# Nanobody side chains against a halobacterial transcription regulator

The target is a transcription regulator from Halobacteria, possibly a single domain of the full protein.

Target sequence: MSTFEHKTDAEILETLLEHAPVHVTDLAMATDTHAITVDQTCSRLYQQGLIYPLGRGCYKVTDAGRRLVETECDL

The site spans the strand from Met1 to His6, the helix that follows it, a patch around Gln48, and the helix and loop from Ala64 to Glu72. The binder is a 126-residue nanobody with three variable loops, CDR1 to CDR3.

Starting binder: QVQLVESGGGLVQAGGSLRLSCAASGNILSRGLMGWYRQTPGSQRELVATIEILNGKFAGNTNYVDSVKGRFTISGDNAKNTVYLQMSSLKPEDTAVYYCNLLQLSRKERSLYQYWGQGTQVTVSS

Both chains are numbered sequentially, without an antibody numbering scheme. All structures and binding outcomes here are computed, not measured. Each trial makes one replacement in the parent sequence, the best binder up to that point.

## CDR2 and the target's Arg67

Binder Glu52 forms a salt bridge with the target's Arg67 and rests against Ala64. Say it is replaced, giving E52V: gain, loss, or no real change in binding?

A predicted loss. The variant has no reliable bound arrangement, and the parent sequence stays. Valine cannot pair with arginine, which suggests that the acidic group matters.

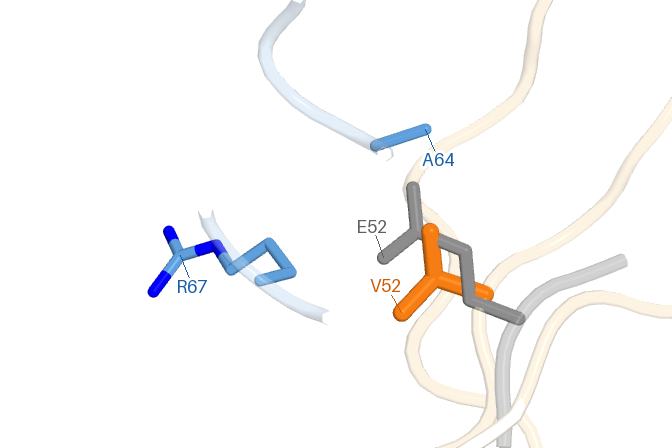
E52V beside target Ala64 and Arg67, with the old side chain gray, the new one orange and target residues blue. Each close-up shows one of several predicted models, with close polar atoms joined by dashes; the discussion ignores those that don't recur across predictions.

Binder Leu54 lies against the same arginine. Does L54K raise, lower, or preserve binding?

It roughly preserves predicted binding, and is not adopted. Lys54 makes a salt bridge with target Glu72 but brings positive charge close to Arg67, so attraction and repulsion may cancel.

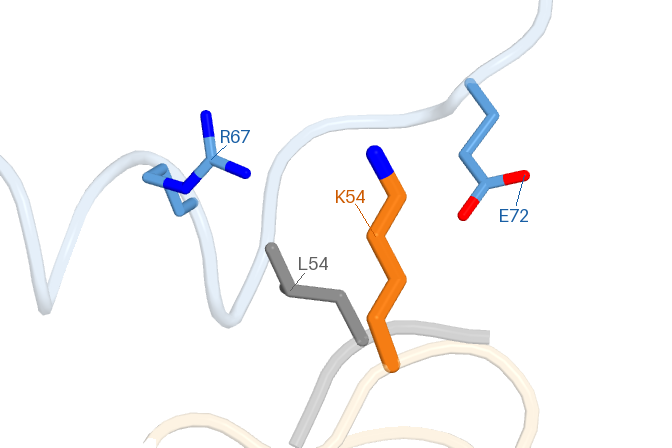
L54K with target Arg67 and Glu72.

## CDR3 along the target's first strand and helix

Binder Tyr115, at the end of CDR3, leans on target Thr3. Is Y115W tolerated without loss of affinity?

No, predicted affinity falls, and tyrosine stays. Trp115 touches target Ser2 in place of Thr3, perhaps because the larger ring fits the original spot poorly.

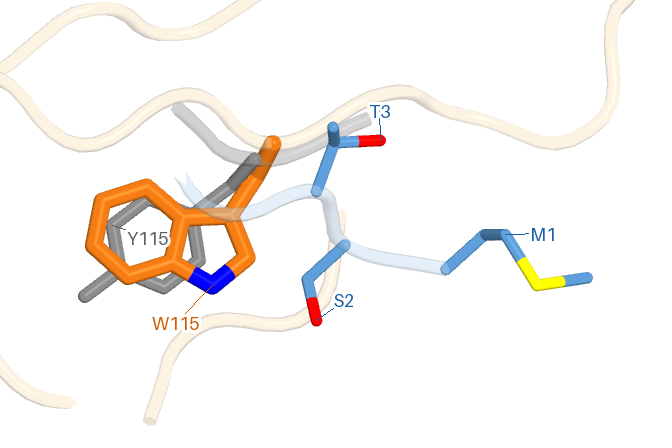
Y115W with target Met1, Ser2 and Thr3.

Binder Arg110 forms a salt bridge with target Glu14. In which direction does R110N push binding?

Nowhere much; the prediction stays put, as does the parent sequence. Asn110 only grazes the target's Lys7, Ala10, Glu11 and Glu14. The salt bridge seems dispensable here, possibly because water competes for both charges.

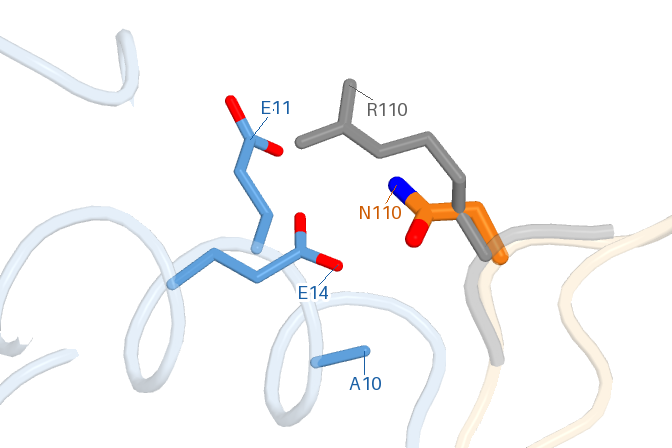
R110N with target Ala10, Glu11 and Glu14.

Binder Leu112 nestles against the target's Asp9, Ala10 and Leu68. Relative to the parent sequence, would L112M be expected to raise or lower binding?

Raise it, most likely, and L112M is carried forward. Met112 keeps those contacts and adds a backbone hydrogen bond with target His6. Binder Ser111 gains a hydrogen bond to target Glu5, and binder Trp116 pairs its backbone with target Ser2. Flexible methionine may let CDR3 settle more closely along the strand.

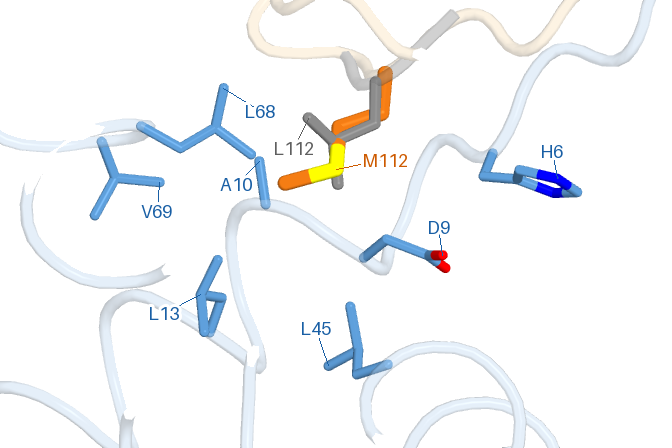
L112M with target His6, Asp9, Ala10, Leu13 and Leu68.

In this new parent sequence, Arg110 still pairs with target Glu14. Say we introduce R110I: gain, loss, or no real change?

A loss in predicted binding, so arginine stays. Ile110 hardly reaches the target, and binder Tyr113 loses a hydrogen bond to target Glu5. Since asparagine gave up the salt bridge harmlessly, albeit in an earlier parent sequence, the trouble may be a branched, greasy side chain in a polar setting.

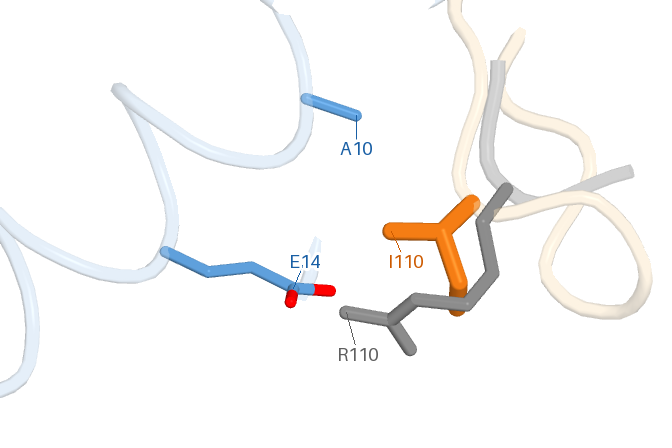
R110I with target Ala10 and Glu14.

## Around the target's Leu68 and Glu70

Binder Gly32, in CDR1, only brushes target Leu68. Does G32R raise, lower, or preserve binding?

It lowers predicted binding sharply and is dropped. No dependable complex emerges. There may be no room for arginine, or the loop may need glycine's backbone freedom.

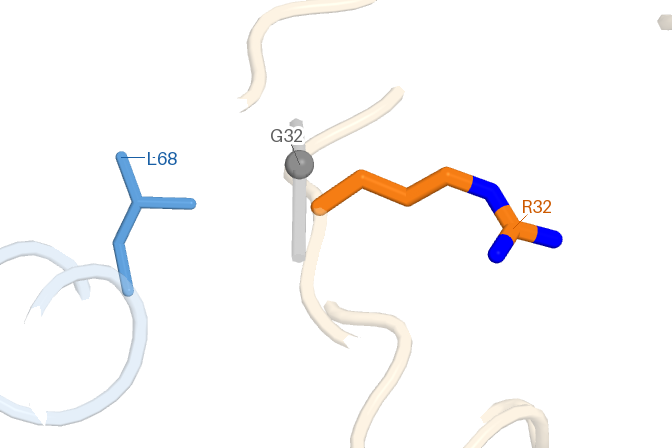
G32R with target Leu68.

Binder Arg107, in CDR3, donates a hydrogen bond to the backbone of target Glu70. Is R107K tolerated without loss of affinity?

Yes, predicted affinity is about unchanged, though the parent sequence keeps arginine. Lys107 makes only glancing contact with Glu70, so that hydrogen bond appears to contribute little.

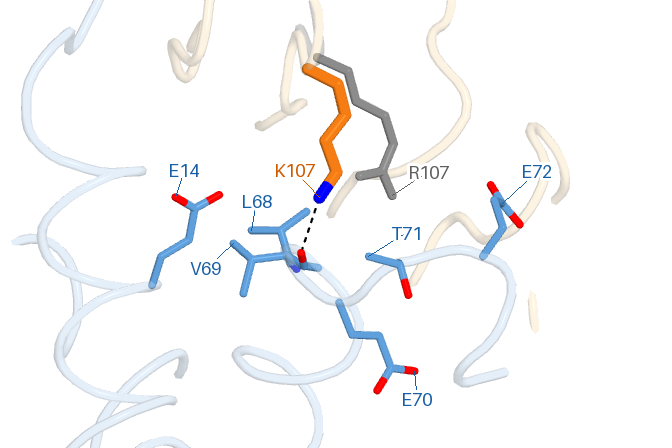
R107K with target Val69, Glu70 and Thr71.

Binder Leu105, also in CDR3, sits against the target's Leu68 and Val69. In which direction does L105Y push binding?

Upward, by prediction, and it joins Met112 in the parent sequence. Tyr105 keeps both contacts, extends to target Ala10 and Glu14, and hydrogen-bonds to the latter. Its ring probably covers more nonpolar surface while its hydroxyl satisfies the acidic rim.

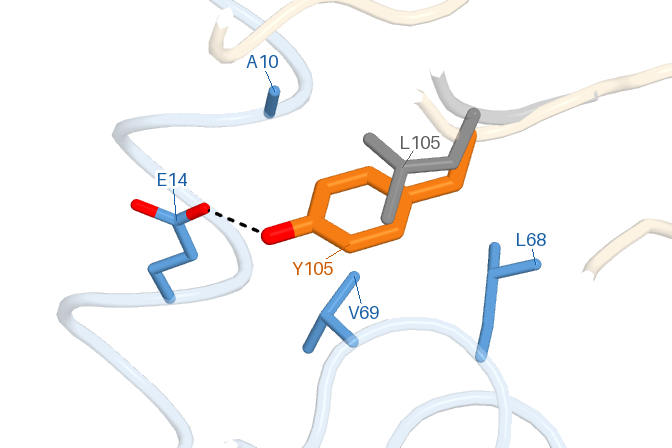
L105Y with target Ala10, Glu14, Leu68 and Val69.

## CDR1 and CDR2 at the end of the target's helix

Binder Glu52 still touches target Ala64 and pairs with Arg67. Compared with the parent sequence, would E52W be expected to raise or lower binding?

Lower it, most likely, and by a wide margin, so glutamate stays. The binder finds no convincing placement. Like valine, tryptophan probably suffers from losing the charge pair, and its bulk may add crowding.

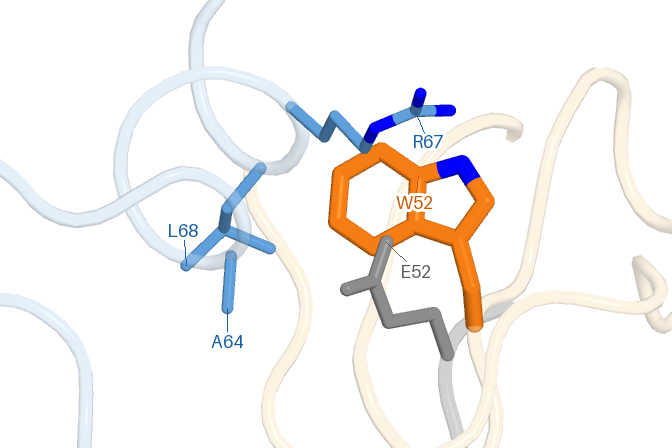
E52W with target Ala64, Arg67 and Leu68.

Binder Arg31, in CDR1, lies on target Leu68 and hydrogen-bonds to the backbone of Glu70. Say we make R31Y: gain, loss, or no real change?

A large predicted loss, and it is set aside. Tyr31 scarcely meets the target's Arg67 and Leu68. Backbone carbonyls exposed at the end of a helix welcome positive hydrogen-bond donors, a role that arginine likely fills much better.

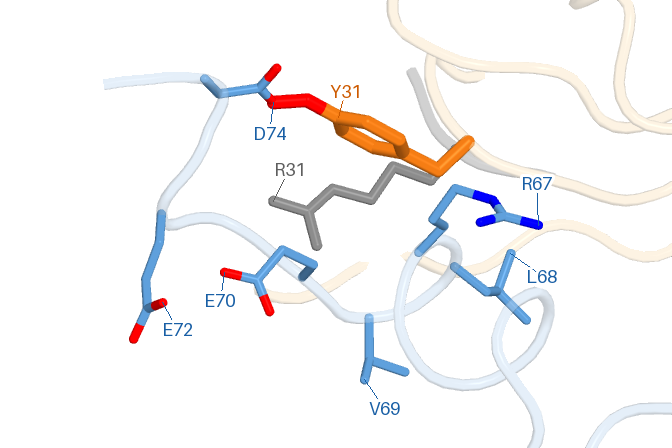
R31Y with target Arg67, Leu68 and Glu70.

Binder Asn55, in CDR2, has no consistent contact with the target. Does N55V raise, lower, or preserve binding?

It lowers predicted binding, so asparagine remains. Val55 makes no lasting contact either, although binder Gln114 loses its hydrogen bond to target Gln48. The local contacts do not explain this result; a change in loop shape is one possibility.

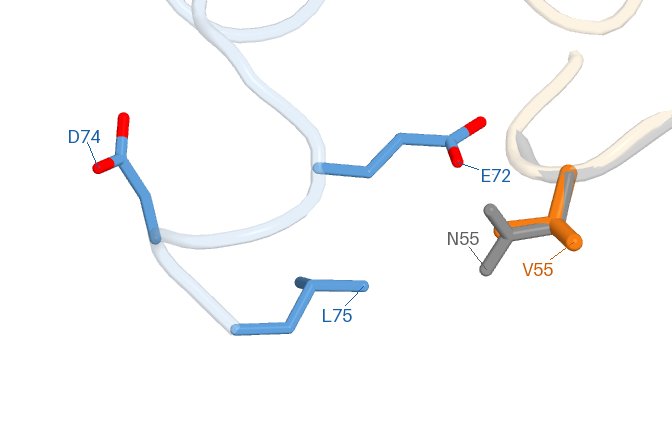
N55V with target Glu72, Asp74 and Leu75.

## Between the target's helices

Binder Met112 packs among the target's Asp9, Ala10, Leu13 and Leu68, while its backbone bonds with His6. Is M112H tolerated without loss of affinity?

No, predicted affinity drops steeply, and methionine stays. The complex can no longer be modelled with confidence. A rigid, polar ring seems ill suited to a recess that accepts leucine and methionine.

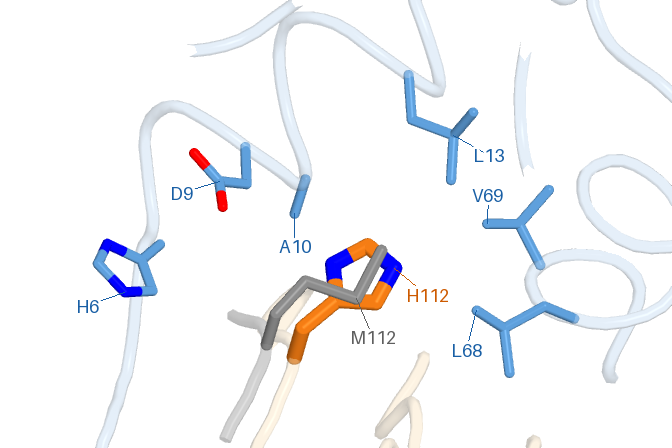
M112H with target His6, Asp9, Ala10, Leu13 and Leu68.

## The target's Arg67 and its neighbors

Binder Glu52 retains its contact with target Ala64 and its salt bridge to Arg67. In which direction does E52F push binding?

Far downward in the prediction, leaving the parent sequence as it is. Phe52 does lie against the target's Ala64, Arg67 and Leu68, but binder Leu54 loses touch with Arg67. All three uncharged replacements fare worse, suggesting that nonpolar packing cannot make up for the salt bridge.

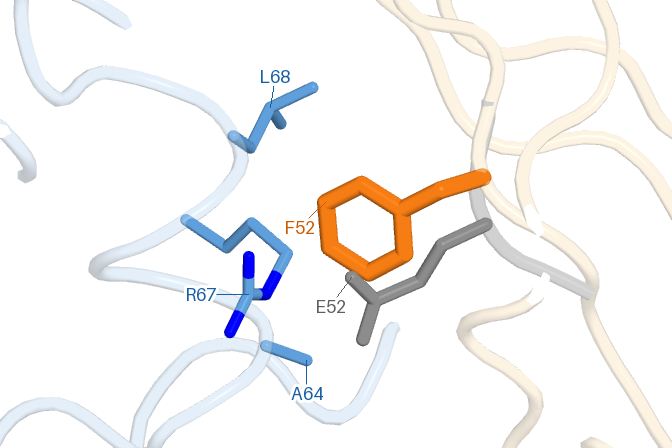
E52F with target Ala64, Arg67 and Leu68.

Binder Arg31 still reaches across target Leu68 to the Glu70 backbone. Relative to the parent sequence, would R31W be expected to raise or lower binding?

Lower it greatly, most likely, and it is not kept. No trustworthy bound structure results. As with tyrosine, an aromatic ring apparently cannot stand in for arginine's long, charged donor.

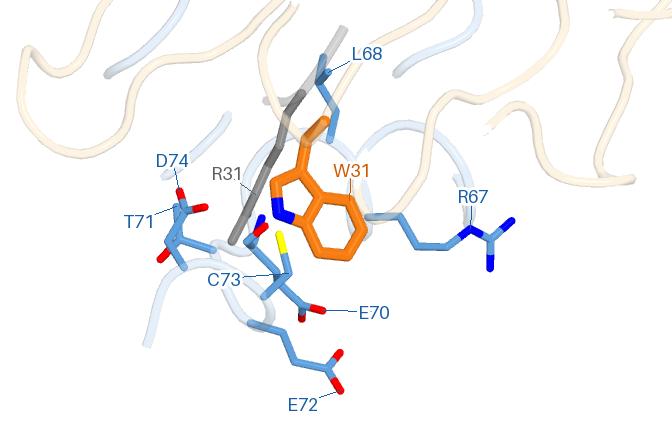
R31W with target Arg67, Leu68, Glu70 and Glu72.

## The target's strand and Gln48

Binder Gln114, in CDR3, pairs its backbone with target Phe4 and hydrogen-bonds to Gln48. Say we introduce Q114E: gain, loss, or no real change?

A predicted gain, and it enters the parent sequence. Glu114 keeps both interactions and adds a hydrogen bond to target His6. Glutamate has nearly the shape of glutamine but is a stronger acceptor, which plausibly suits these two donors.

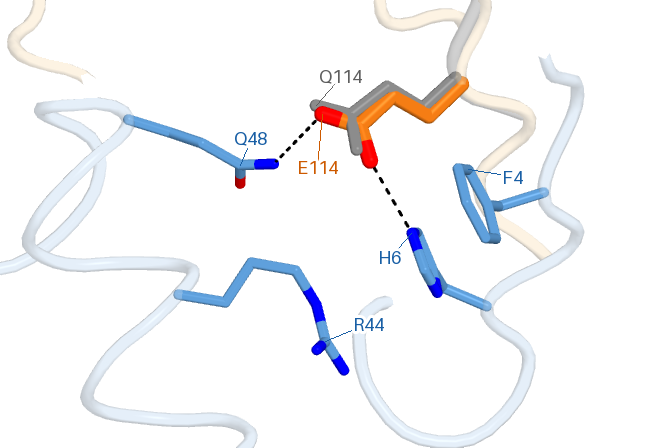
Q114E with target Phe4, His6, Arg44 and Gln48.

## The target's backbone near Glu70

Binder Arg31 now hydrogen-bonds to the backbone of both Arg67 and Glu70 in the target, and rests on Leu68. Does R31E raise, lower, or preserve binding?

It lowers predicted binding severely, and arginine stays. Glu31 keeps the Leu68 contact but neither hydrogen bond. A carboxylate cannot donate to carbonyls, and the target's nearby acidic residues may repel it.

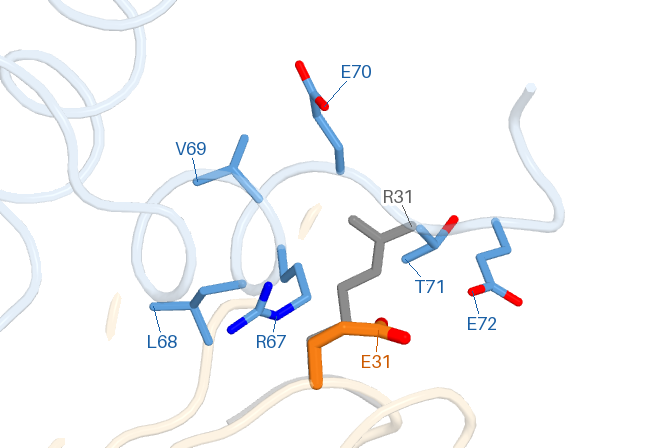
R31E with target Arg67, Leu68, Glu70 and Glu72.

## What the target wants

The best design carries L112M, L105Y and Q114E. It is predicted to bind far better than the starting nanobody, with a confidently modelled interface.

Best binder: QVQLVESGGGLVQAGGSLRLSCAASGNILSRGLMGWYRQTPGSQRELVATIEILNGKFAGNTNYVDSVKGRFTISGDNAKNTVYLQMSSLKPEDTAVYYCNLLQYSRKERSMYEYWGQGTQVTVSS

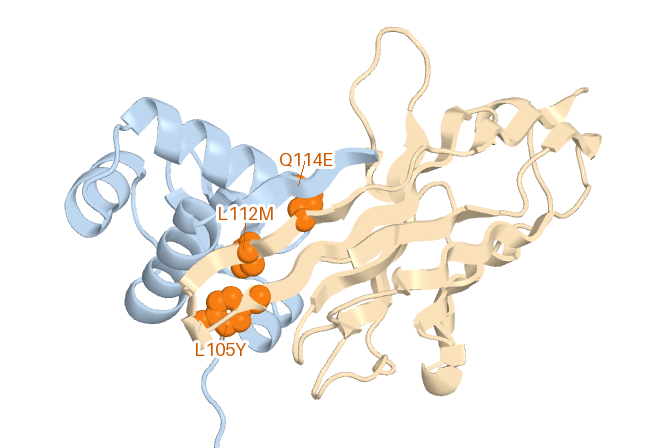
The whole final complex, with the target pale blue, the binder pale orange and side chains that differ from the start as orange spheres.

The predictions favor two charged anchors on the binder: Arg31, donating to the target's backbone at Arg67 and Glu70, and Glu52, paired with target Arg67. In CDR3 they favor flexible, nonpolar methionine at 112, against target Ala10 and Leu68, and tyrosine at 105, bridging target Leu68 and Val69 to Glu14. An acceptor such as glutamate suits position 114, facing target His6 and Gln48, while the backbone of binder residues 112, 114 and 116 pairs with the target's first strand.

Binder positions 54, 107 and 110 look more forgiving, accepting lysine, lysine and asparagine respectively without predicted benefit. The predictions argue most strongly against aromatic or acidic residues at 31, nonpolar ones at 52, arginine in place of Gly32 and histidine at 112. They also disfavor valine at 55, isoleucine at 110 and tryptophan in place of Tyr115.